The target is a CENP-V/GFA domain-containing protein from Alphaproteobacteria.

Target sequence: MSGTKRIEGRCLCGAVTVSALVEAPNLRACHCEMCRKHTSGMFISVSTLPGSVEATGPYTSFPSSAWAERGFCQTCGSTLWYGTVADGVRHPSAGLFEDAAGGEMTLEFYADKCPQGYKLAGEHRKLTTEETEALFAPNEE

Starting minibinder: GLKKLLRELIKLIRILKNMHASREVEKKLMRLMAQFDKEVGPKEMKKFKREYIKREGAKGFADFMKFYARFKEEAKKQ

Predicted structure:
């Protein structure tokens, strides 16, 4: 799939609308403790163009740290996004969009923290904590 | 040293920006920001900025300074 398209999704009660721009959307799942507490399992987000995620309606964000926030619908509690406050970037919940915006699962982060009672099917990369963090290490020198 | 601190700060900020950061990553970033605040004064900042821009670009450094400002505000709240 090529080209830029606009996607739009809604929380459970319909009061919050979330939109974004995507190019060949993919899905990423995070198994870390905070993502599991923010949801009921893993947090699956849709890849979007940076800065393109917008929302209208009764949402709020919980400041989970000095830099991160986690959005949810003020009325129904639906998970909306993980984001970084400093630059306003949001990673929206795939569940807000029909068929997860047509994205394919491409990556799991912190897969070693996935509870033993379930797993995602598929042949995509499943990174341990160490592999996940190494992915973002800058080059030497 | 300064180079090691630089590399670790870049890594952790990339993690926060590109994925869902774990509690452990956020705690480590808090400690590294405190180290930066203590050890990198006006004299050291010129070199730090130059090396950061080499790796992350000018926008990347601007973002770093916003993350650092958030650290400073959080540290005041205790």
């Amino acid at each position: 799939m090529s080209g830029t398209k606009r996607i739009e999704g809604r929380c459970l009660c319909g009061a919050v609308t979330v939109s974004a721009l995507v190019e060949a959307p993919n899905l990423r799942a995070c198994h870390c403790e905070m993502c599991r507490k923010h949801t009921s399992g893993m947090f699956i987000s849709v890849s979007t163009l940076p800065g393109s995620v917008e929302a209208t309606g009764p949402y709020t964000s919980f400041p989970s740290s000095a830099w991160a926030e986690r959005g949810f619908c003020q009325t129904c509690g639906s998970t909306l996004w993980y984001g970084t406050v400093a630059d306003g970037v949001r990673h929206p919940s795939a569940g807000l969009f029909e068929d997860a915006a047509g994205g394919e699962m491409t990556l799991e982060f912190y897969a070693d923290k996935c509870p033993q009672g379930y797993k995602l099917a598929g042949e995509h990369r499943k990174l341990t904590t160490e592999e996940t963090e190494a992915l973002f290490a800058p080059n030497e020198e | 040293g300064l180079k090691k601190l630089l590399r670790e700060l870049i890594k952790l900020i990339r993690i926060l920006k590109n994925m869902h950061a774990s509690r452990e990553v956020e705690k480590k970033l808090m400690r590294l920001m405190a180290q930066f605040d203590k050890e990198v004064g006006p004299k050291e900042m010129k070199k730090f900025k130059r090396e950061y821009i080499k790796r992350e670009g000018a926008k990347g450094f601007a973002d770093f300074m916003k993350f650092y400002a958030r650290f400073k505000e959080e540290a005041k709240k205790q």

Every structure and every effect on binding described here is a computer prediction, not a measurement.

## Design 1: Arg14

Problem: Each design modifies the template, the best binder so far. What does p.Arg14Ile do in the binder's first helix?

Solution: It is predicted to weaken binding. Arginine lies against target Phe136 and Pro138 and hydrogen-bonds to the Phe136 backbone. Isoleucine keeps only the Phe136 packing, and binder Arg7 also loses its bond to the Pro138 backbone. Reach and a hydrogen-bonding tip seem to matter here.

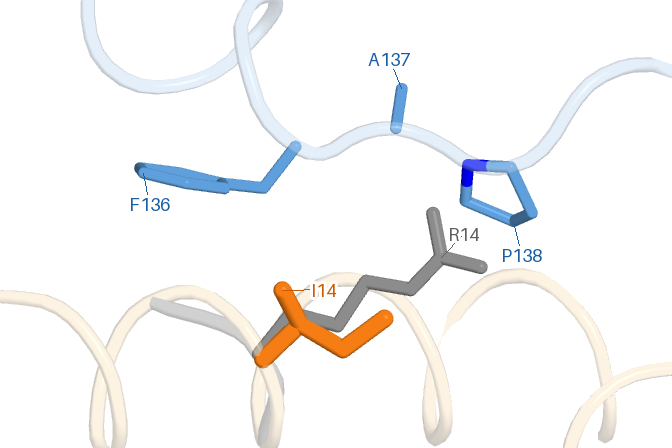
The p.Arg14Ile site beside target Phe136 and Pro138, with the old side chain gray, the new one orange and target residues blue. Each close-up shows one of several predicted models, with close polar atoms joined by dashes; the text follows the consensus of the predictions, so the two can differ.

## Design 2: Leu16, Arg70, Phe71

Problem: How does p.Leu16Ile in helix 1 fare with p.Arg70Leu and p.Phe71Leu in helix 4?

Solution: The design ranks worse. Ile16 preserves leucine's contacts, and Leu71 sits more firmly against target Trp67 than phenylalanine does. Leu70 gains target Ala86 but gives up Trp67 and a hydrogen bond to the Ala66 backbone. No single mutation can be blamed.

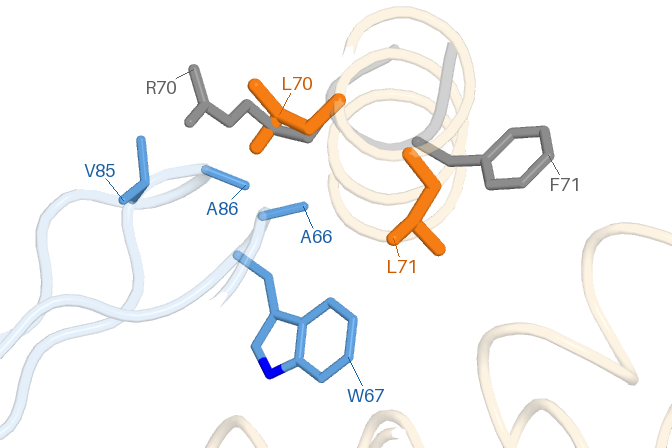
Mutations p.Arg70Leu and p.Phe71Leu near target Ala66, Trp67, Val85 and Ala86.

## Design 3: Lys17

Problem: Does p.Lys17Val, removing a charge late in helix 1, matter?

Solution: Predicted binding is essentially unchanged, so the template stays. Lys17 hydrogen-bonds to target His91 through its own backbone, which valine can do equally well.

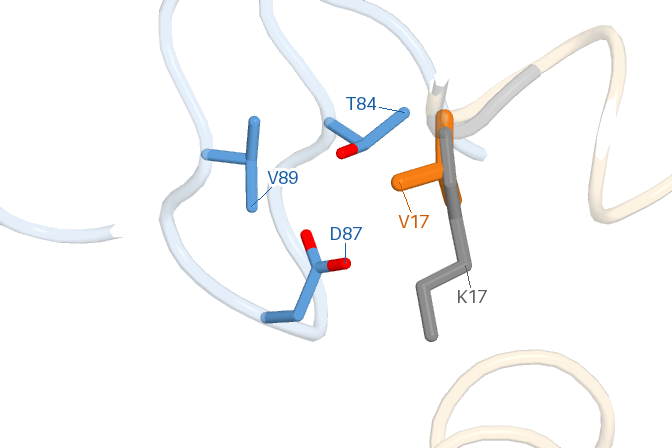
The p.Lys17Val site with target Thr84, Asp87 and Val89.

## Design 4: Asn18

Problem: What follows from p.Asn18Ala at the end of helix 1?

Solution: The design ranks about level with the template and is not kept. Alanine touches target Phe136 just as asparagine does, suggesting that the amide adds little.

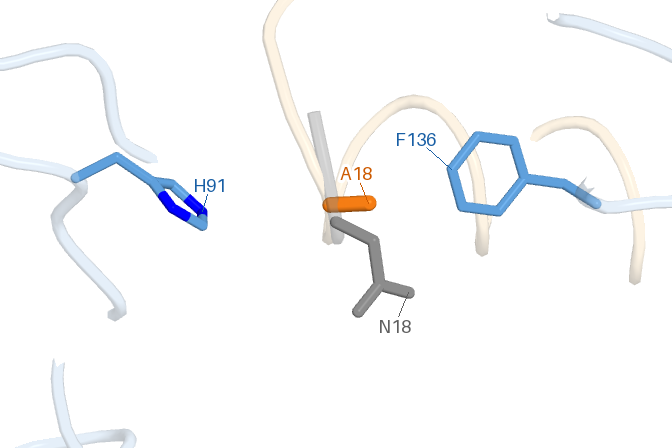
The p.Asn18Ala site with target His91 and Phe136.

## Design 5: Ala21, Val25, Phe67

Problem: Consider p.Ala21Arg in the loop after helix 1, p.Val25Ala in helix 2 and p.Phe67Tyr in helix 4. What is their joint effect?

Solution: The binder is predicted to bind more weakly. Arg21, like alanine, only grazes the target, and Ala25 loses valine's faint contacts. Tyr67 gains hydrogen bonds to target Asp87 and Trp67 but leaves Thr84. Meanwhile binder His20 slips from target Cys35 and Phe43. New hydrogen bonds evidently do not guarantee a better interface.

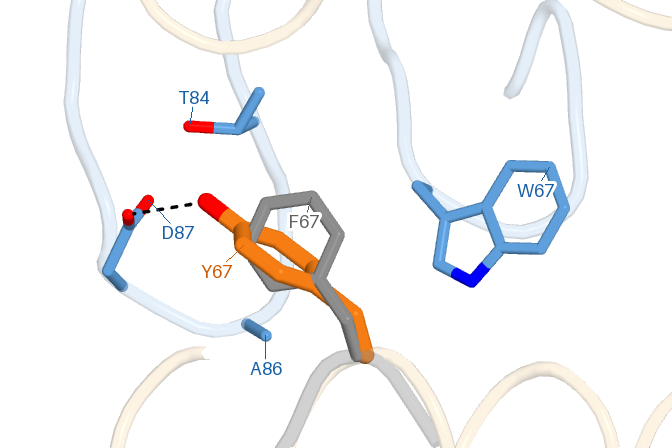
Mutation p.Phe67Tyr among target Trp67, Thr84, Ala86 and Asp87.

## Design 6: Arg7

Problem: What happens with p.Arg7Lys, early in helix 1?

Solution: There is no clear change in predicted binding, and arginine stays. Lysine retains the salt bridge to target Glu140 and the packing against Pro138 and Glu140, while the hydrogen bond shifts from the Pro138 backbone to that of Glu140. Either long, positive side chain appears to serve.

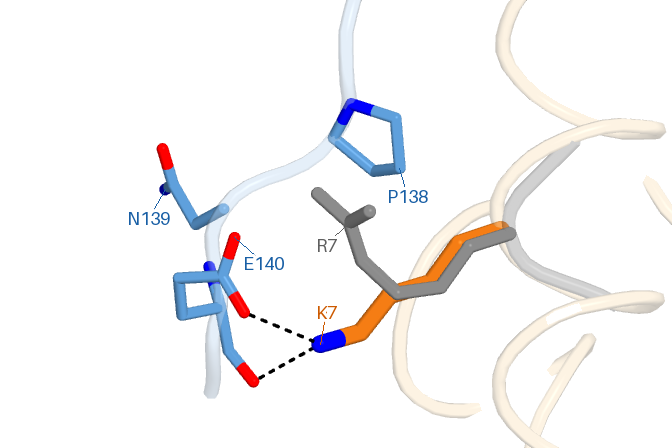
Mutation p.Arg7Lys alongside target Pro138, Asn139 and Glu140.

## Design 7: Arg14, Leu29, Arg55

Problem: How do p.Arg14Lys, p.Leu29Gln and p.Arg55Gln, in helices 1, 2 and 3, perform together?

Solution: They are predicted to weaken binding greatly. Lys14 keeps the charge but, like isoleucine, loses target Pro138 and the bond to the Phe136 backbone. Gln29 sets a polar group against target Trp67, and Gln55 loses arginine's light touch on Asn139 and Glu141. The loss at position 14 echoes design 1, though all three may contribute.

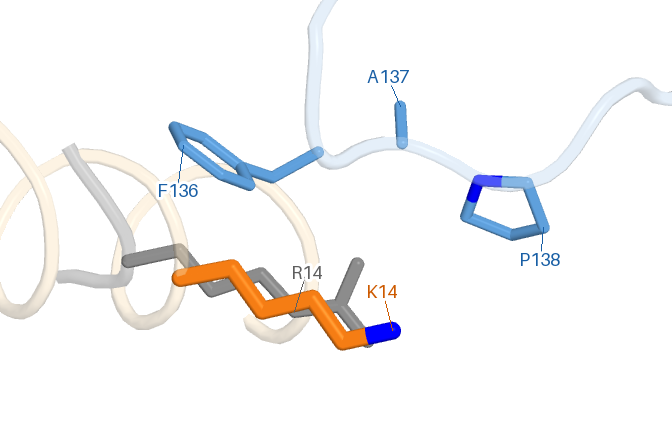
Mutation p.Arg14Lys next to target Phe136, Ala137 and Pro138.

## Design 8: Met30

Problem: What does the polar mutation p.Met30Gln do in helix 2?

Solution: It ranks about the same and is set aside. Glutamine, similar in length to methionine, still rests on target Trp67, so this contact apparently need not be strictly hydrophobic.

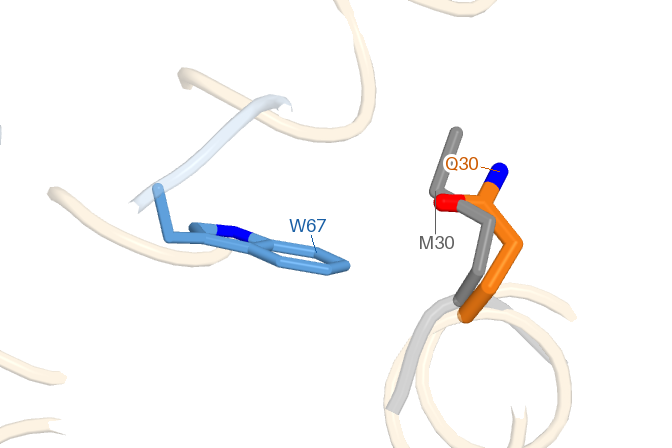
Mutation p.Met30Gln beside target Trp67.

## Design 9: Met19

Problem: What if p.Met19Gly removes a side chain from the loop after helix 1?

Solution: The design is predicted to bind more tightly and becomes the template. Methionine's contacts with target Phe109, Tyr110, Thr132 and Phe136 disappear. Binder His20, however, trades target Cys35, Phe43 and Tyr82 for Phe109 and a hydrogen bond from its own backbone to Tyr110. Glycine's small size and flexibility may let the loop settle more favorably.

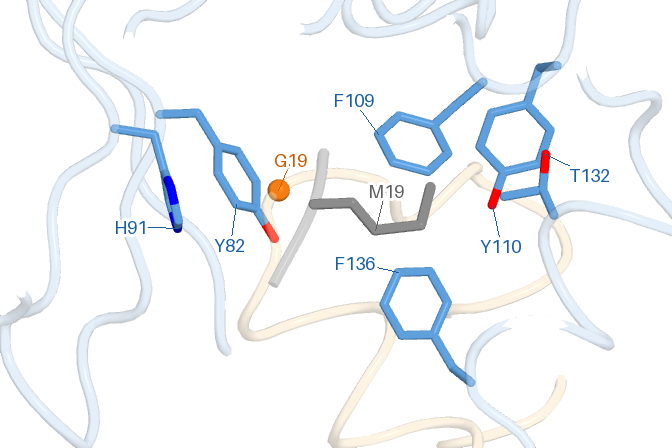
The p.Met19Gly site with target Phe109, Tyr110, Thr132 and Phe136.

## Design 10: Met30

Problem: How does a positive charge in helix 2, p.Met30Arg, compare with this template?

Solution: Predicted binding holds steady, and methionine stays. Arginine only brushes target Trp67 and Ser65. Elsewhere, binder Phe71 replaces Arg70 against Trp67, and Lys11 gains a salt bridge to target Glu133. As with glutamine, position 30 looks tolerant.

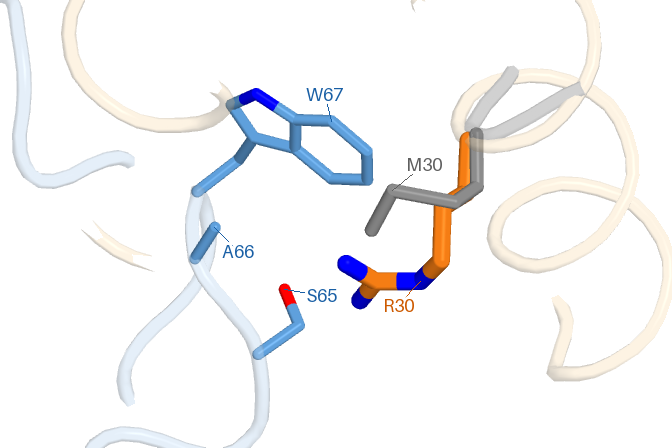
Mutation p.Met30Arg near target Ser65, Ala66 and Trp67.

## Design 11: Arg23

Problem: What comes of p.Arg23Lys at the start of helix 2?

Solution: The ranking hardly moves, leaving the template in place. Arginine leans on target Glu33 and Met34, whereas lysine just skims Met34. That packing probably contributes little.

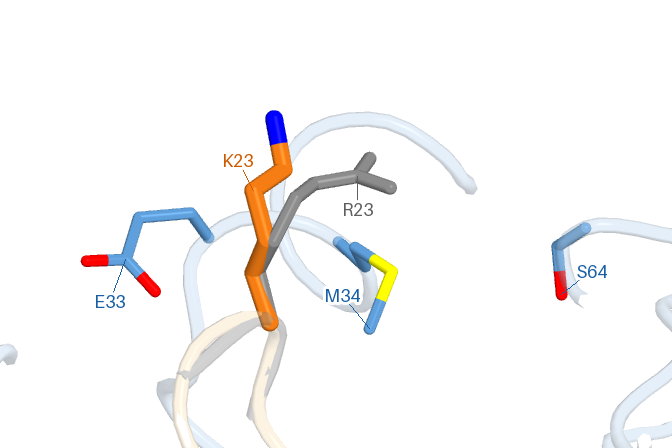
Mutation p.Arg23Lys with target Glu33, Met34 and Ser64.

## Design 12: Arg14, Leu16, Leu29

Problem: What results from p.Arg14Met and p.Leu16Lys in helix 1, plus p.Leu29Ile in helix 2?

Solution: The design ranks far worse. Its placement on the target is too uncertain to read new contacts. In the template, Arg14 bonds to the target's Phe136 backbone and both leucines lie against Trp67. Losing that bond or bringing a charge into this hydrophobic patch could be costly, but the effects cannot be separated.

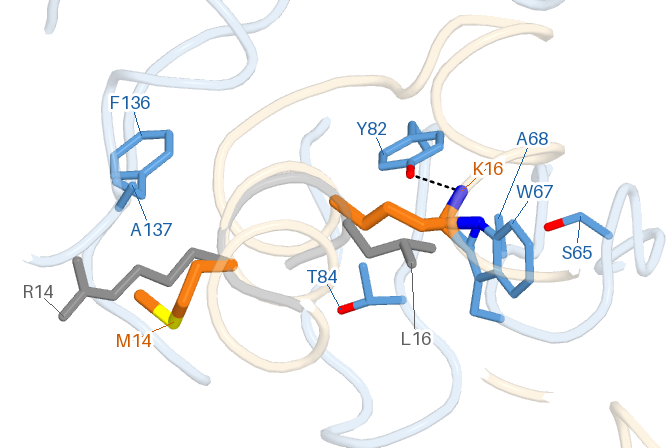
The p.Leu16Lys and p.Arg14Met sites with target Trp67, Tyr82, Thr84 and Phe136.

## Design 13: Gly19

Problem: What does the largest side chain do in the loop, with p.Gly19Trp?

Solution: Binding is predicted to weaken. Where glycine makes only glancing contact, tryptophan presses against target Arg28, Ala29, Cys30, Phe43, Ser45 and His91. The added contacts alone do not explain the result. Since methionine also ranks below glycine, bulk here may strain the loop.

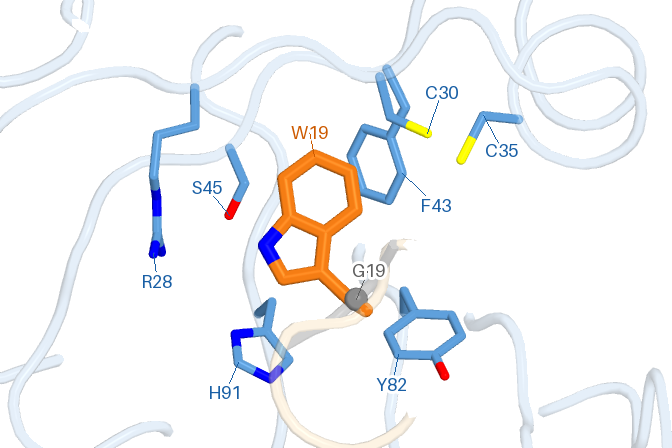
Mutation p.Gly19Trp among target Arg28, Cys30, Phe43, Ser45 and His91.

## Design 14: Phe67

Problem: What is the effect of p.Phe67Ser, which removes a ring from helix 4?

Solution: The design ranks on a par with the template and is not adopted. Serine loses the packing against target Trp67, Thr84 and Ala86, yet its backbone still hydrogen-bonds to Trp67. The ring seems less important than its contacts suggest.

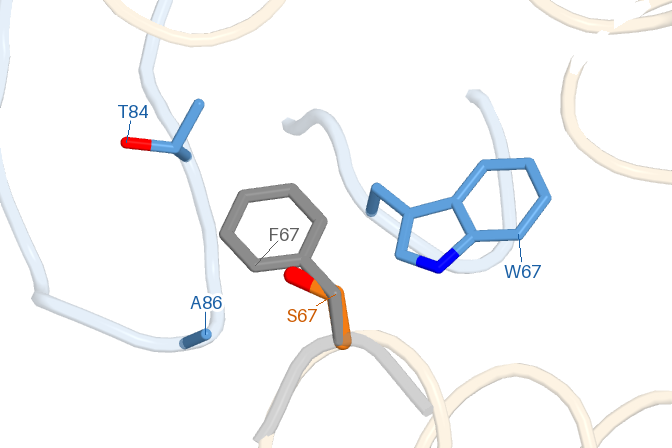
Mutation p.Phe67Ser facing target Trp67, Thr84 and Ala86.

## Design 15: Leu6, Asn18, Arg70

Problem: How do p.Leu6Ala and p.Asn18Tyr in helix 1 combine with p.Arg70Leu in helix 4?

Solution: They are predicted to strengthen binding, and all three enter the template. Position 6 has no lasting target contact either way. Tyr18 offers a ring to target Phe136. Leu70 forfeits the bond to the target's Ala66 backbone but covers hydrophobic Trp67, Val85 and Ala86. Binder Lys17 gains a salt bridge to target Asp87, and His20 regains Cys35 and Phe43. Credit belongs to the set, especially as Leu70 also appears in the lower-ranked design 2.

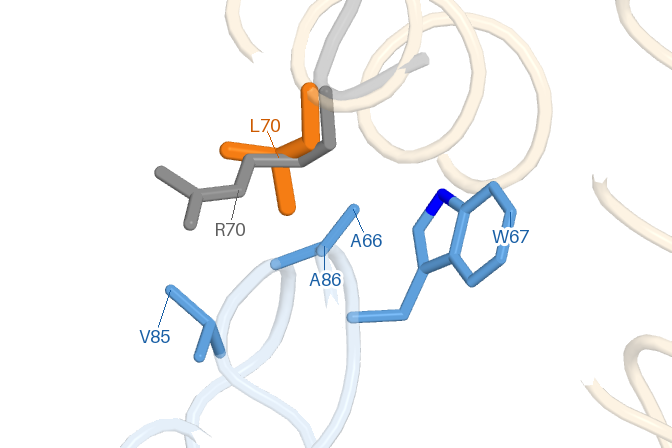
Mutation p.Arg70Leu beside target Ala66, Trp67, Val85 and Ala86.

## Design 16: Lys17, Gly19, Asp37

Problem: What happens with p.Lys17Arg in helix 1, p.Gly19Ala in the loop and p.Asp37His in helix 2?

Solution: This binder is predicted to bind more weakly. Arg17 preserves lysine's interactions, and position 37 remains off the interface. Ala19 settles against target Phe109 and Phe136, while the backbones of binder His20 and Ser22 lose their hydrogen bonds to Tyr110. Binder Arg23 also nears the like-charged target Lys37. Even a methyl group may disturb the loop, although this design does not isolate it.

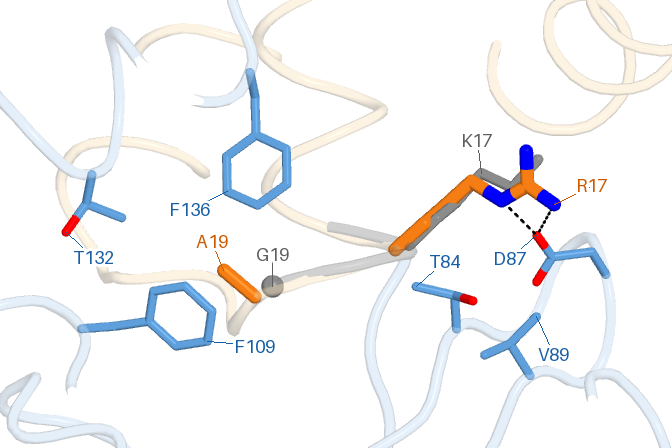
Mutations p.Lys17Arg and p.Gly19Ala with target Asp87, Phe109 and Phe136.

## What the predictions favor

The best design overall is design 15, carrying p.Leu6Ala, p.Asn18Tyr, p.Met19Gly and p.Arg70Leu. It ranks better than the start, with a confidently modelled interface.

Final sequence: GLKKLARELIKLIRILKYGHASREVEKKLMRLMAQFDKEVGPKEMKKFKREYIKREGAKGFADFMKFYALFKEEAKKQ

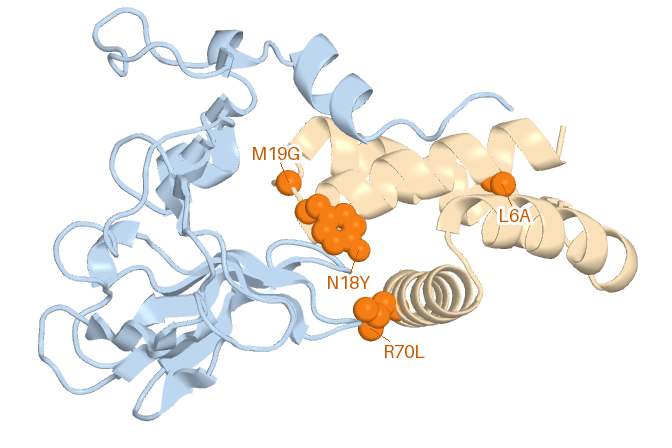
The final complex, with the target pale blue, the binder pale orange and side chains that differ from the start as orange spheres.

Along the target's Phe136 to Glu140 stretch, the predictions favor arginine at binder position 14, reaching both Pro138 and the Phe136 backbone, and a long positive side chain at position 7 facing Glu140.

In the binder's loop, they favor glycine at 19, with His20 nestled among target Cys30, Cys35, Phe43, Tyr82 and Phe109, and the backbones of His20 and Ser22 bonded to Tyr110.

Around target Trp67, the best design keeps hydrophobic Leu16 and Leu29 and adds Leu70, with Tyr18 meeting Phe136 on the other side of the site. These choices have support only from combined mutations. Binder positions 17, 18, 23, 30 and 67 tolerate the single substitutions tried.

The predictions argue against replacing Arg14, putting bulk at position 19 and, less certainly, placing charged or polar side chains at 16 and 29.